Mutating a minibinder against a thioredoxin family protein

The target is a thioredoxin family protein from Bacillaceae.

Target sequence: MQEITSAEELENVLDDNMQRAFLLLIKAPRCTVCEAVEQQLTSFMNAYSSVIVNKISLEKVPSVSGKFLVFAAPTILIFKGGKEVWRGSRFISYDEMERVFRNM

Starting binder sequence: GGLKLSPEIIIDFLVLEQSGELPPGVSPEIKKKIDEFIKKNPEYKKIAEEVVKKAKSPEEENRLAEKLIKELLKQ

The predicted pose of the binder on its target:
Amino acid sequence: MQEITSAEELENVLDDNMQRAFLLLIKAPRCTVCEAVEQQLTSFMNAYSSVIVNKISLEKVPSVSGKFLVFAAPTILIFKGGKEVWRGSRFISYDEMERVFRNM
Amino acid sequence: GGLKLSPEIIIDFLVLEQSGELPPGVSPEIKKKIDEFIKKNPEYKKIAEEVVKKAKSPEEENRLAEKLIKELLKQ
């Protein structure tokens, strides 16, 4: 899973992937649950190879918090056509995510 | 579409604010909308206060916040 390390990189990735589904995992420092979710998400997304998947750290790119109103970690955002179509925070429901991808 | 302020987003914001970890990058317009919502719905601030006071770990914080939000929305 590739990491976005700057606000500029985030804008470029969003712009470059307007035509695809894009998933962003937002992590906080010293977050054991975030590391577990990253592992689970990596395995889950193997079935969805057409979806671009990136992670971002609230510590490295704090502006992501205000940009997307993300105040808890982990948070997963899913975008289609440049619009947020789903989010999950804290306790991730992979059943919900499957339904989102199925309805795309 | 504009960003939506859900009860969960507002509670999470308030927990960070009360913990002294003010969120960066929140526009003045969004901060104003949050303040207006809390003025009309003061129970949200009470929930955030209880979470910060009672939770002893990030996991307990998440569990307690979810529980209290669910109880609030049942009313």

Every structure and binding outcome described here is a computational prediction, not a measurement.

Q: What effect does mutating the binder's proline 24 to threonine have on affinity for the target?

A: There is no discernible effect on predicted affinity. This loop residue loosens its contact with target Pro62, while binder Leu5 reaches target Leu69 and binder Gly25 gains a backbone hydrogen bond to target Gly66. These changes may cancel out. The starting design remains the parent sequence, which only an improvement replaces.

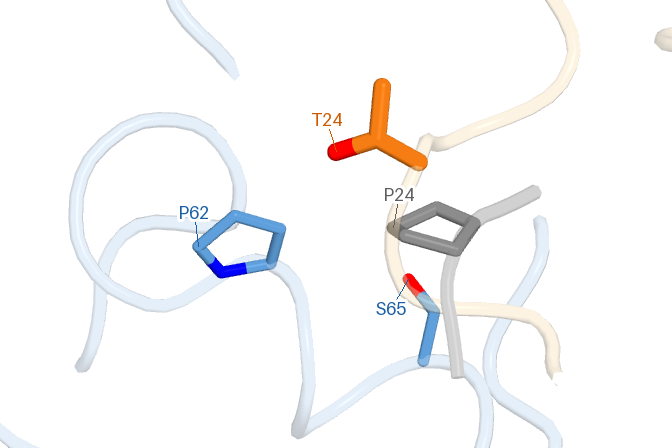
Proline 24 to threonine, with the old side chain in gray, the new one in orange, and target Pro62 and Ser65 in blue. Each close-up shows one of several predicted models, with close polar atoms joined by dashes; the discussion ignores those that don't recur across predictions.

Q: Are glycine 1 to serine and glutamate 21 to leucine, together, positive, negative or null for affinity?

A: Positive, the prediction says. Neither loop position has a steady target contact beforehand. Afterwards, binder Leu21 grazes target Arg30, and its neighbour Leu22 settles against target Phe71. That added hydrophobic contact may explain the gain, though neither mutation can be credited alone. Both enter the parent sequence.

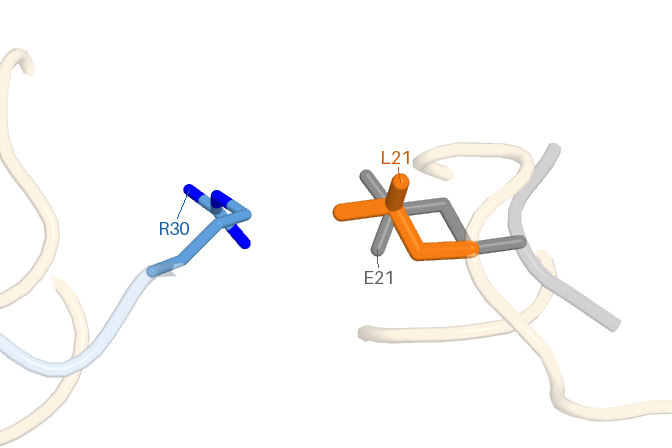
Glutamate 21 to leucine, beside target Arg30.

Q: How does isoleucine 30 to valine alter the way the binder recognises the target?

A: Modelled recognition worsens. Either side chain in helix 2 rests on target Leu69, but binder Asn62 loses its hydrogen bond to the backbone of target Ala73. The smaller valine may seat the binder less snugly, and Ile30 stays.

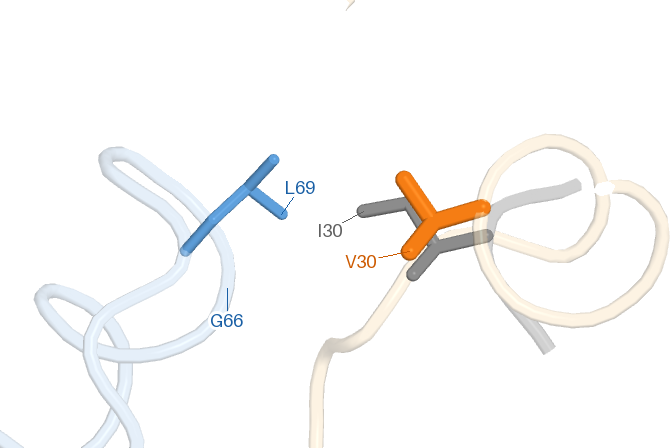
Isoleucine 30 to valine, with target Gly66 and Leu69.

Q: How does leucine 72 to tyrosine change affinity for the target?

A: It is predicted to lower it sharply. Binder Leu72, in helix 4, has no lasting target contact, yet the mutant yields no reliable bound arrangement. The bulky ring may disturb the binder's own fold.

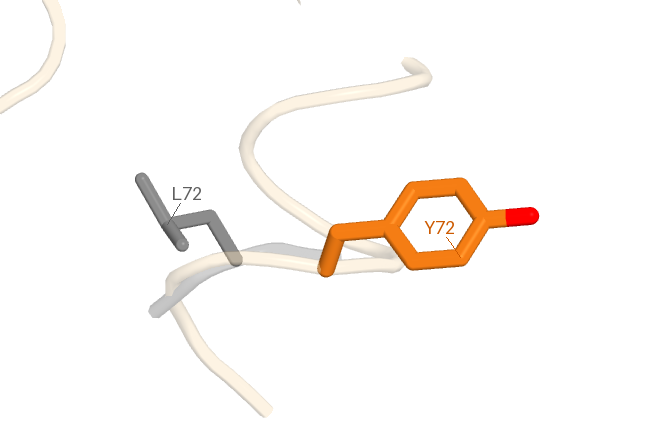
Leucine 72 to tyrosine, with no target residue close enough to draw.

Q: Does isoleucine 9 to methionine strengthen binding?

A: No, predicted binding gets much weaker. In helix 1, binder Ile9 lies against target Leu69 and Phe71. Methionine keeps only Leu69, and binder Leu22 also loses Phe71. A branched side chain seems to fit this hydrophobic patch better than a flexible one.

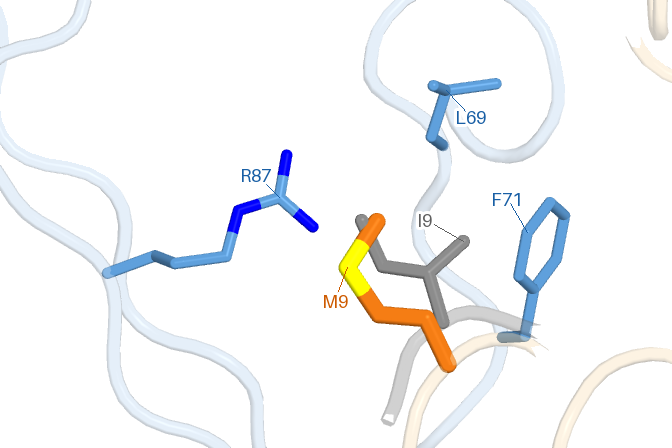
Isoleucine 9 to methionine, with target Leu69, Phe71 and Arg87.

Q: What is the effect of alanine 65 to arginine on affinity?

A: Computed affinity decreases greatly. Binder Ala65, in helix 4, only brushes target Arg90, whereas arginine presses a like charge against it. Repulsion is a likely cause. Binder Asp12, Leu22 and Asn62 also lose their contacts with target Ala72, Phe71 and Ala73, respectively.

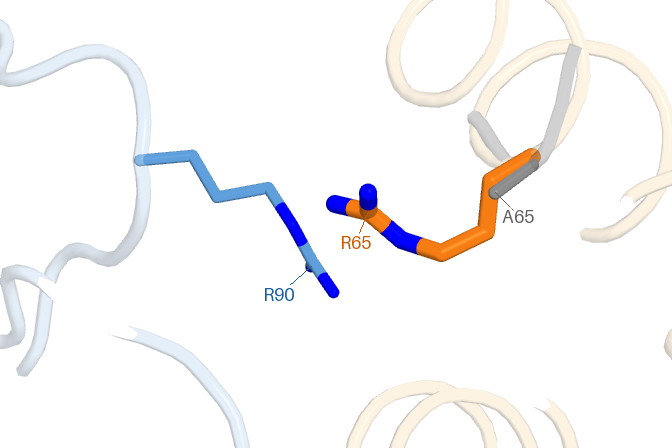
Alanine 65 to arginine near target Arg90, with the old binder laid onto the new pose.

Q: Is glutamate 61 to aspartate positive, negative or null for affinity?

A: Negative, according to the prediction. The mutation shortens a helix 4 side chain and keeps its charge. Neither version touches the target steadily, so the contacts do not explain the decline.

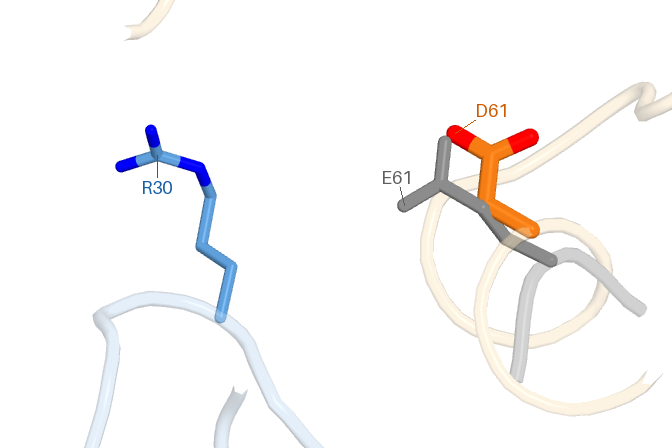
Glutamate 61 to aspartate, with target Arg30.

Q: How does asparagine 62 to tyrosine alter recognition of the target?

A: Predicted recognition worsens greatly. From helix 4, binder Asn62 hydrogen bonds to target Arg90 and the Ala73 backbone, and lies against target Arg90 and Phe91. With tyrosine, the binder cannot be placed with confidence, perhaps because the ring is too large for this site.

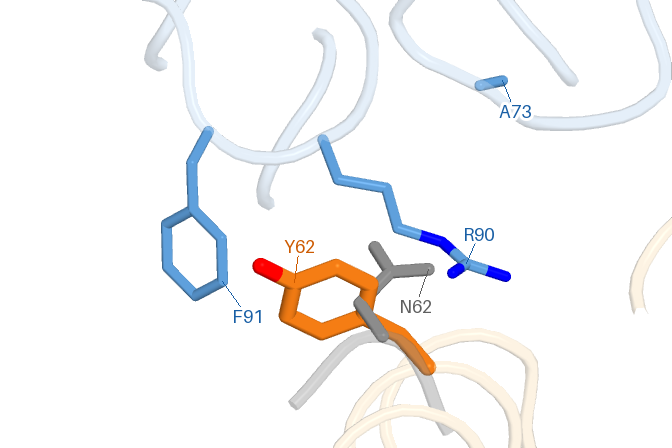
Asparagine 62 to tyrosine, with target Ala73, Arg90 and Phe91.

Q: How does asparagine 62 to histidine change affinity?

A: It is expected to raise it. Histidine gives up target Ala73 and Arg90, keeps Phe91 and hydrogen bonds to target Glu96. The binder shifts: its Ile9 trades target Phe71 for Arg87, its Asp12 leaves target Phe71 and Ala72, and its Leu16 and Pro23 meet target Arg90 and Phe71, respectively. A compact polar ring appears to suit this site, and His62 joins the parent sequence.

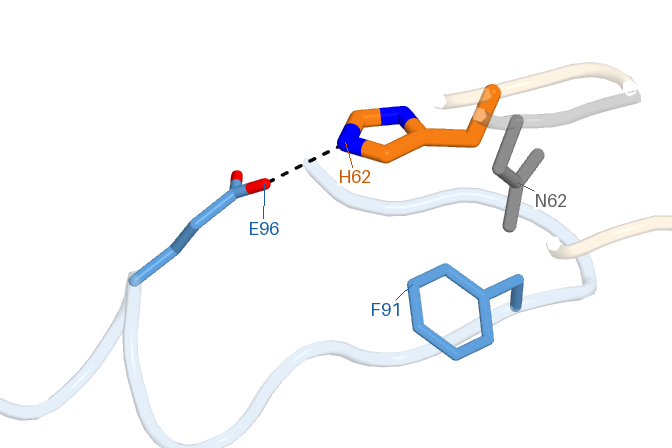
Asparagine 62 to histidine near target Phe91 and Glu96, with the old binder laid onto the new pose.

Q: Do glutamate 59 to valine and glutamate 66 to histidine together strengthen binding?

A: No, modelled binding gets much weaker. In helix 4, position 59 still touches target Phe91, and His66 removes a negative charge from beside target Glu96, which might seem helpful. However, binder Pro58 loses target Arg90. This round cannot separate the effects of the two mutations.

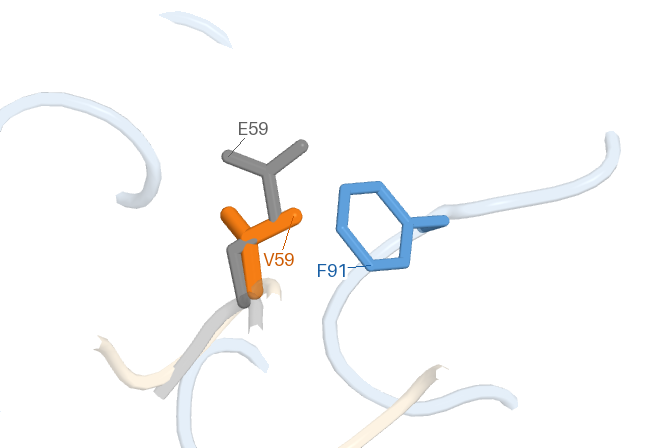
Glutamate 59 to valine near target Phe91, with the old binder laid onto the new pose.

Q: What effect does aspartate 12 to glutamate have on affinity?

A: Predicted affinity decreases steeply. Binder Asp12, in helix 1, only skims target Ser89. The longer glutamate hydrogen bonds to it, and binder Ile9 regains target Phe71. These apparent gains leave the result unexplained.

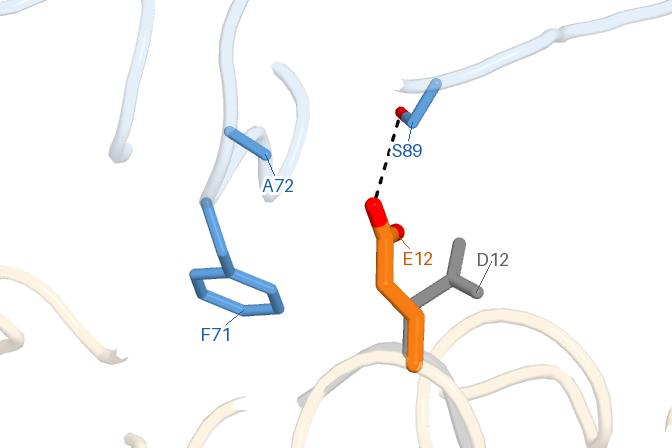
Aspartate 12 to glutamate, with target Phe71, Ala72 and Ser89.

Q: Do leucine 22 to tryptophan and proline 58 to tryptophan rate as positive, negative or null for affinity?

A: Negative as a pair, in the prediction. Binder Trp22 keeps target Phe71 and adds Ala28, Pro29, Leu58 and Ala72. In helix 4, Trp58 trades proline's close fit against target Arg90 and Phe91 for glancing contacts with target Cys31, Val33, Ala73 and Arg90. The binder shifts, gaining some contacts but losing those that its Ile9, Leu16 and Pro23 acquired with His62. The extra bulk may cost more than it brings.

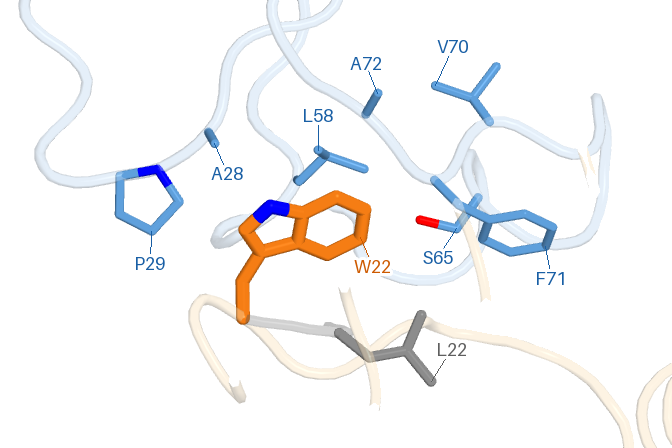
Leucine 22 to tryptophan near target Ala28, Pro29, Leu58, Phe71 and Ala72, with the old binder laid onto the new pose.

Q: How do leucine 3 to alanine and phenylalanine 13 to arginine alter recognition?

A: Computed recognition worsens severely. In the parent sequence, Leu3 in the opening loop touches target Leu69, and Phe13 in helix 1 touches target Phe71. The mutant has no dependable bound structure. Putting a charge in place of an aromatic contact is a plausible cause, but this round does not isolate it.

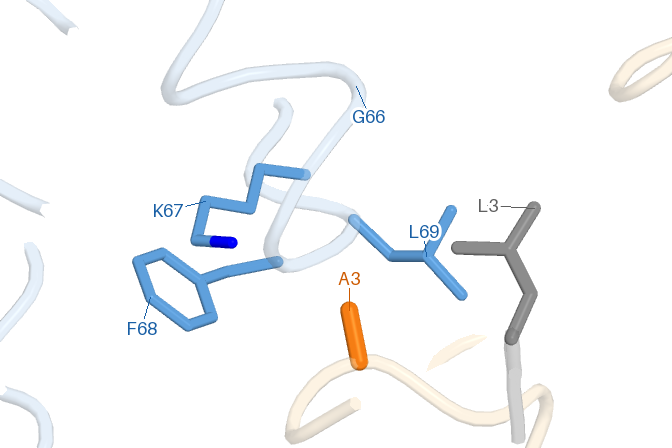
Leucine 3 to alanine near target Gly66, Lys67, Phe68 and Leu69, with the variant laid onto the earlier pose.

Q: How does phenylalanine 13 to isoleucine change affinity?

A: It is predicted to lower it greatly. Without the binder's ring against target Phe71, no convincing complex emerges. Isoleucine is also hydrophobic, so the size or flat aromatic face of Phe13 probably matters.

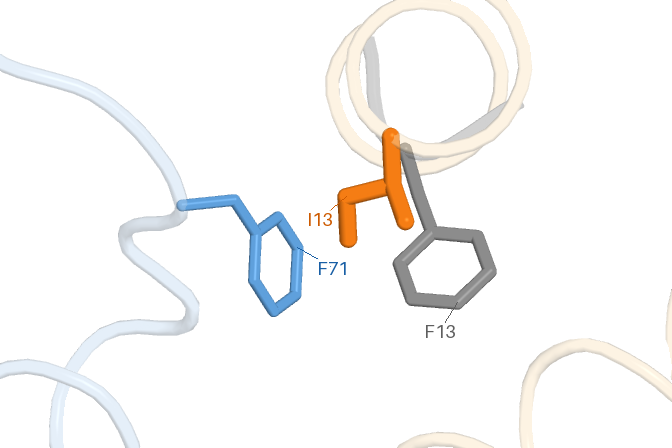
Phenylalanine 13 to isoleucine near target Phe71, with the variant laid onto the earlier pose.

Q: Does leucine 3 to alanine alone strengthen binding?

A: Yes, it strengthens predicted binding. Alanine keeps target Leu69, adds Phe68 and forms a backbone-to-backbone hydrogen bond with target Lys67. Binder Leu5 also reaches target Leu69. The smaller side chain may let the loop lie closer. Ala3 enters the parent sequence, and the result points to arginine 13 as the problem in the earlier pair.

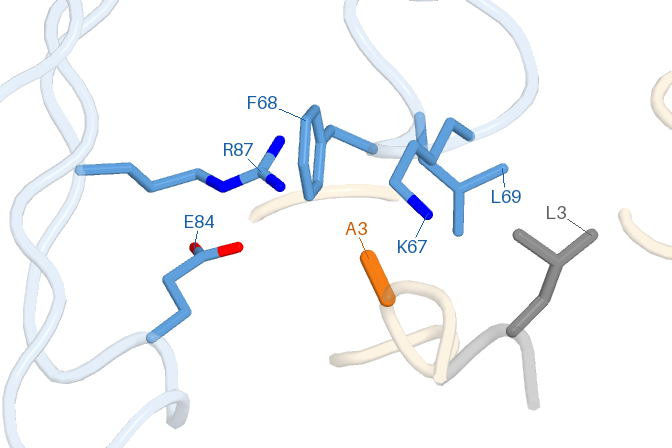
Leucine 3 to alanine near target Lys67, Phe68 and Leu69, with the old binder laid onto the new pose.

Q: What is the effect of glutamate 17 to lysine on affinity?

A: Modelled affinity decreases sharply. Neither residue in helix 1 holds a target contact, so the charge reversal presumably acts indirectly. Binder Ala3 loses its hydrogen bond, and binder Leu16 leaves target Ala72 and Arg90. Binder Ile9 regains target Phe71 and binder Asp12 forms a salt bridge with target Arg90, evidently without making up the loss.

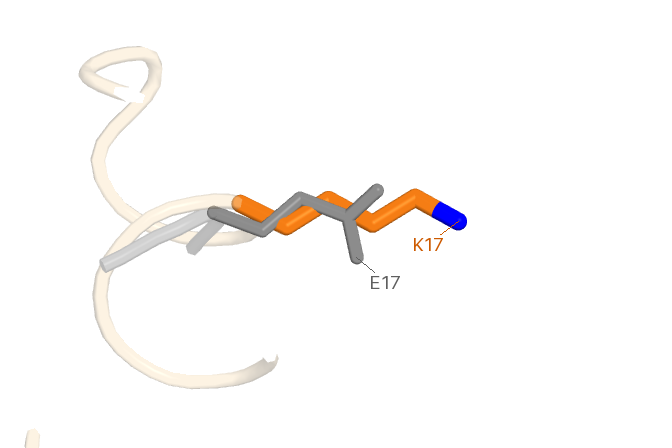
Glutamate 17 to lysine, with the old binder laid onto the new pose and no target residue close enough to draw.

Q: Is glutamate 59 to asparagine positive, negative or null for affinity?

A: Strongly negative, as computed. Position 59 still touches target Phe91, so its own contact offers no explanation. Elsewhere, binder Ala3 loses target Lys67 and Phe68, and binder Leu16 loses target Ala72. That may outweigh the contacts gained by binder Ile9 and Asp12 around target Phe71 and Arg90.

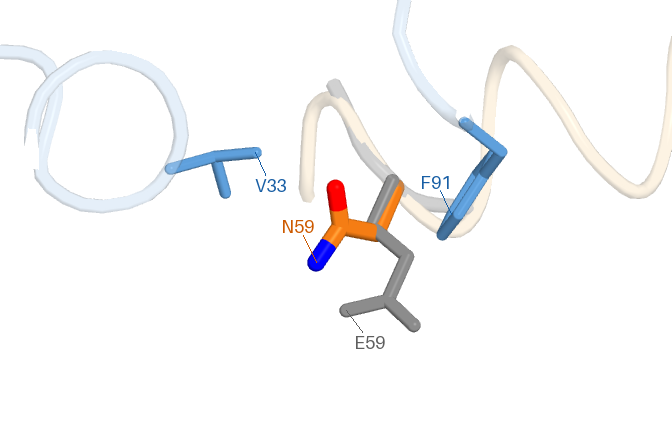
Glutamate 59 to asparagine near target Val33 and Phe91, with the old binder laid onto the new pose.

Q: How does leucine 68 to lysine alter recognition?

A: Predicted recognition becomes far worse. Neither side chain engages the target steadily, but a charge here may unsettle how helix 4 sits within the binder. The pose moves: binder Ala3 loses target Lys67 and Phe68, binder Ile9 trades target Arg87 for Phe71, and binder Asp12 gains target Phe71 and Arg90.

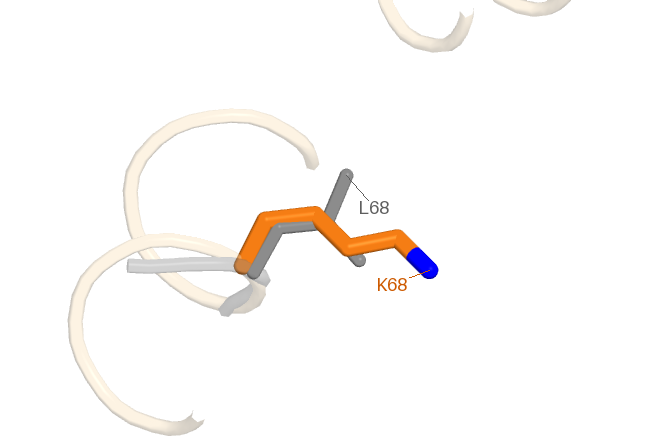
Leucine 68 to lysine, with the old binder laid onto the new pose and no target residue close enough to draw.

Q: How do histidine 62 to phenylalanine and glutamate 66 to valine change affinity?

A: Together they are expected to lower it greatly. Binder Phe62 lies against target Arg90 and Phe91 but cannot make histidine's hydrogen bond to target Glu96. Val66 removes the like charge near that glutamate and makes no steady contact. The binder shifts, with the same exchanges at its Ala3, Ile9 and Asp12 as in the previous round. The lost bond to Glu96 may matter, though neither mutation is tested alone.

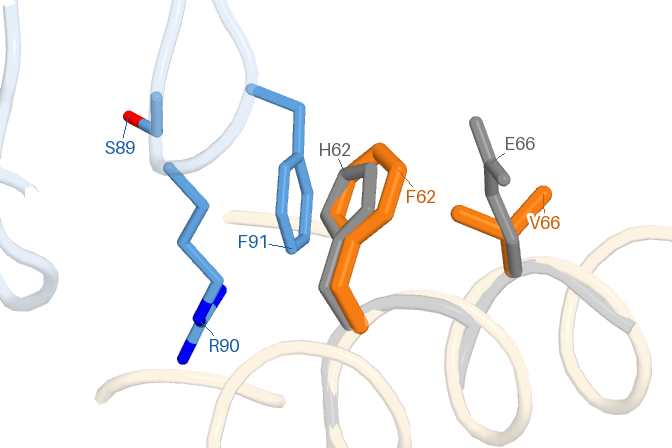
Histidine 62 to phenylalanine and glutamate 66 to valine near target Ser89, Arg90 and Phe91, with the old binder laid onto the new pose.

Q: Which design is best overall?

A: It is the one carrying glycine 1 to serine, leucine 3 to alanine, glutamate 21 to leucine and asparagine 62 to histidine. Its predicted binding is far better than that of the starting design, and its interface is modelled with confidence.

Final binder sequence: SGAKLSPEIIIDFLVLEQSGLLPPGVSPEIKKKIDEFIKKNPEYKKIAEEVVKKAKSPEEEHRLAEKLIKELLKQ

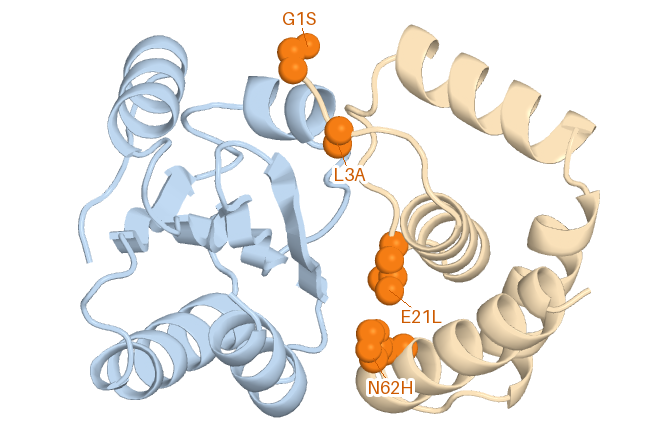
The final complex, with the target in pale blue, the binder in pale orange and the side chains that differ from the start as orange spheres.

Q: What does this target want from a binder?

A: The predictions favor hydrophobic cover for the target's loop residues Leu69 and Phe71. Binder Ala3, Leu5, Ile9 and Ile30 cover the leucine, while binder Phe13, Leu16, Leu22, Pro23, Val26 and Ile30 surround the phenylalanine. The preferred side chains are an aromatic ring at 13, isoleucine at 9 and 30, and a small residue at 3, where the backbone pairs with target Lys67.

Around target Arg90 and Phe91, they favor keeping binder Pro58, Glu59 and Glu61, the last of which forms a salt bridge with that arginine in the final design. Position 62 does best with a compact polar ring that touches target Phe91 and hydrogen bonds to target Glu96.

They disfavor a positive charge at 65 beside target Arg90, larger rings at 62, glutamate at 12 and paired tryptophans at 22 and 58. They also favor leaving binder Glu17, Leu68 and Leu72 alone, even though these make no steady contact with the target.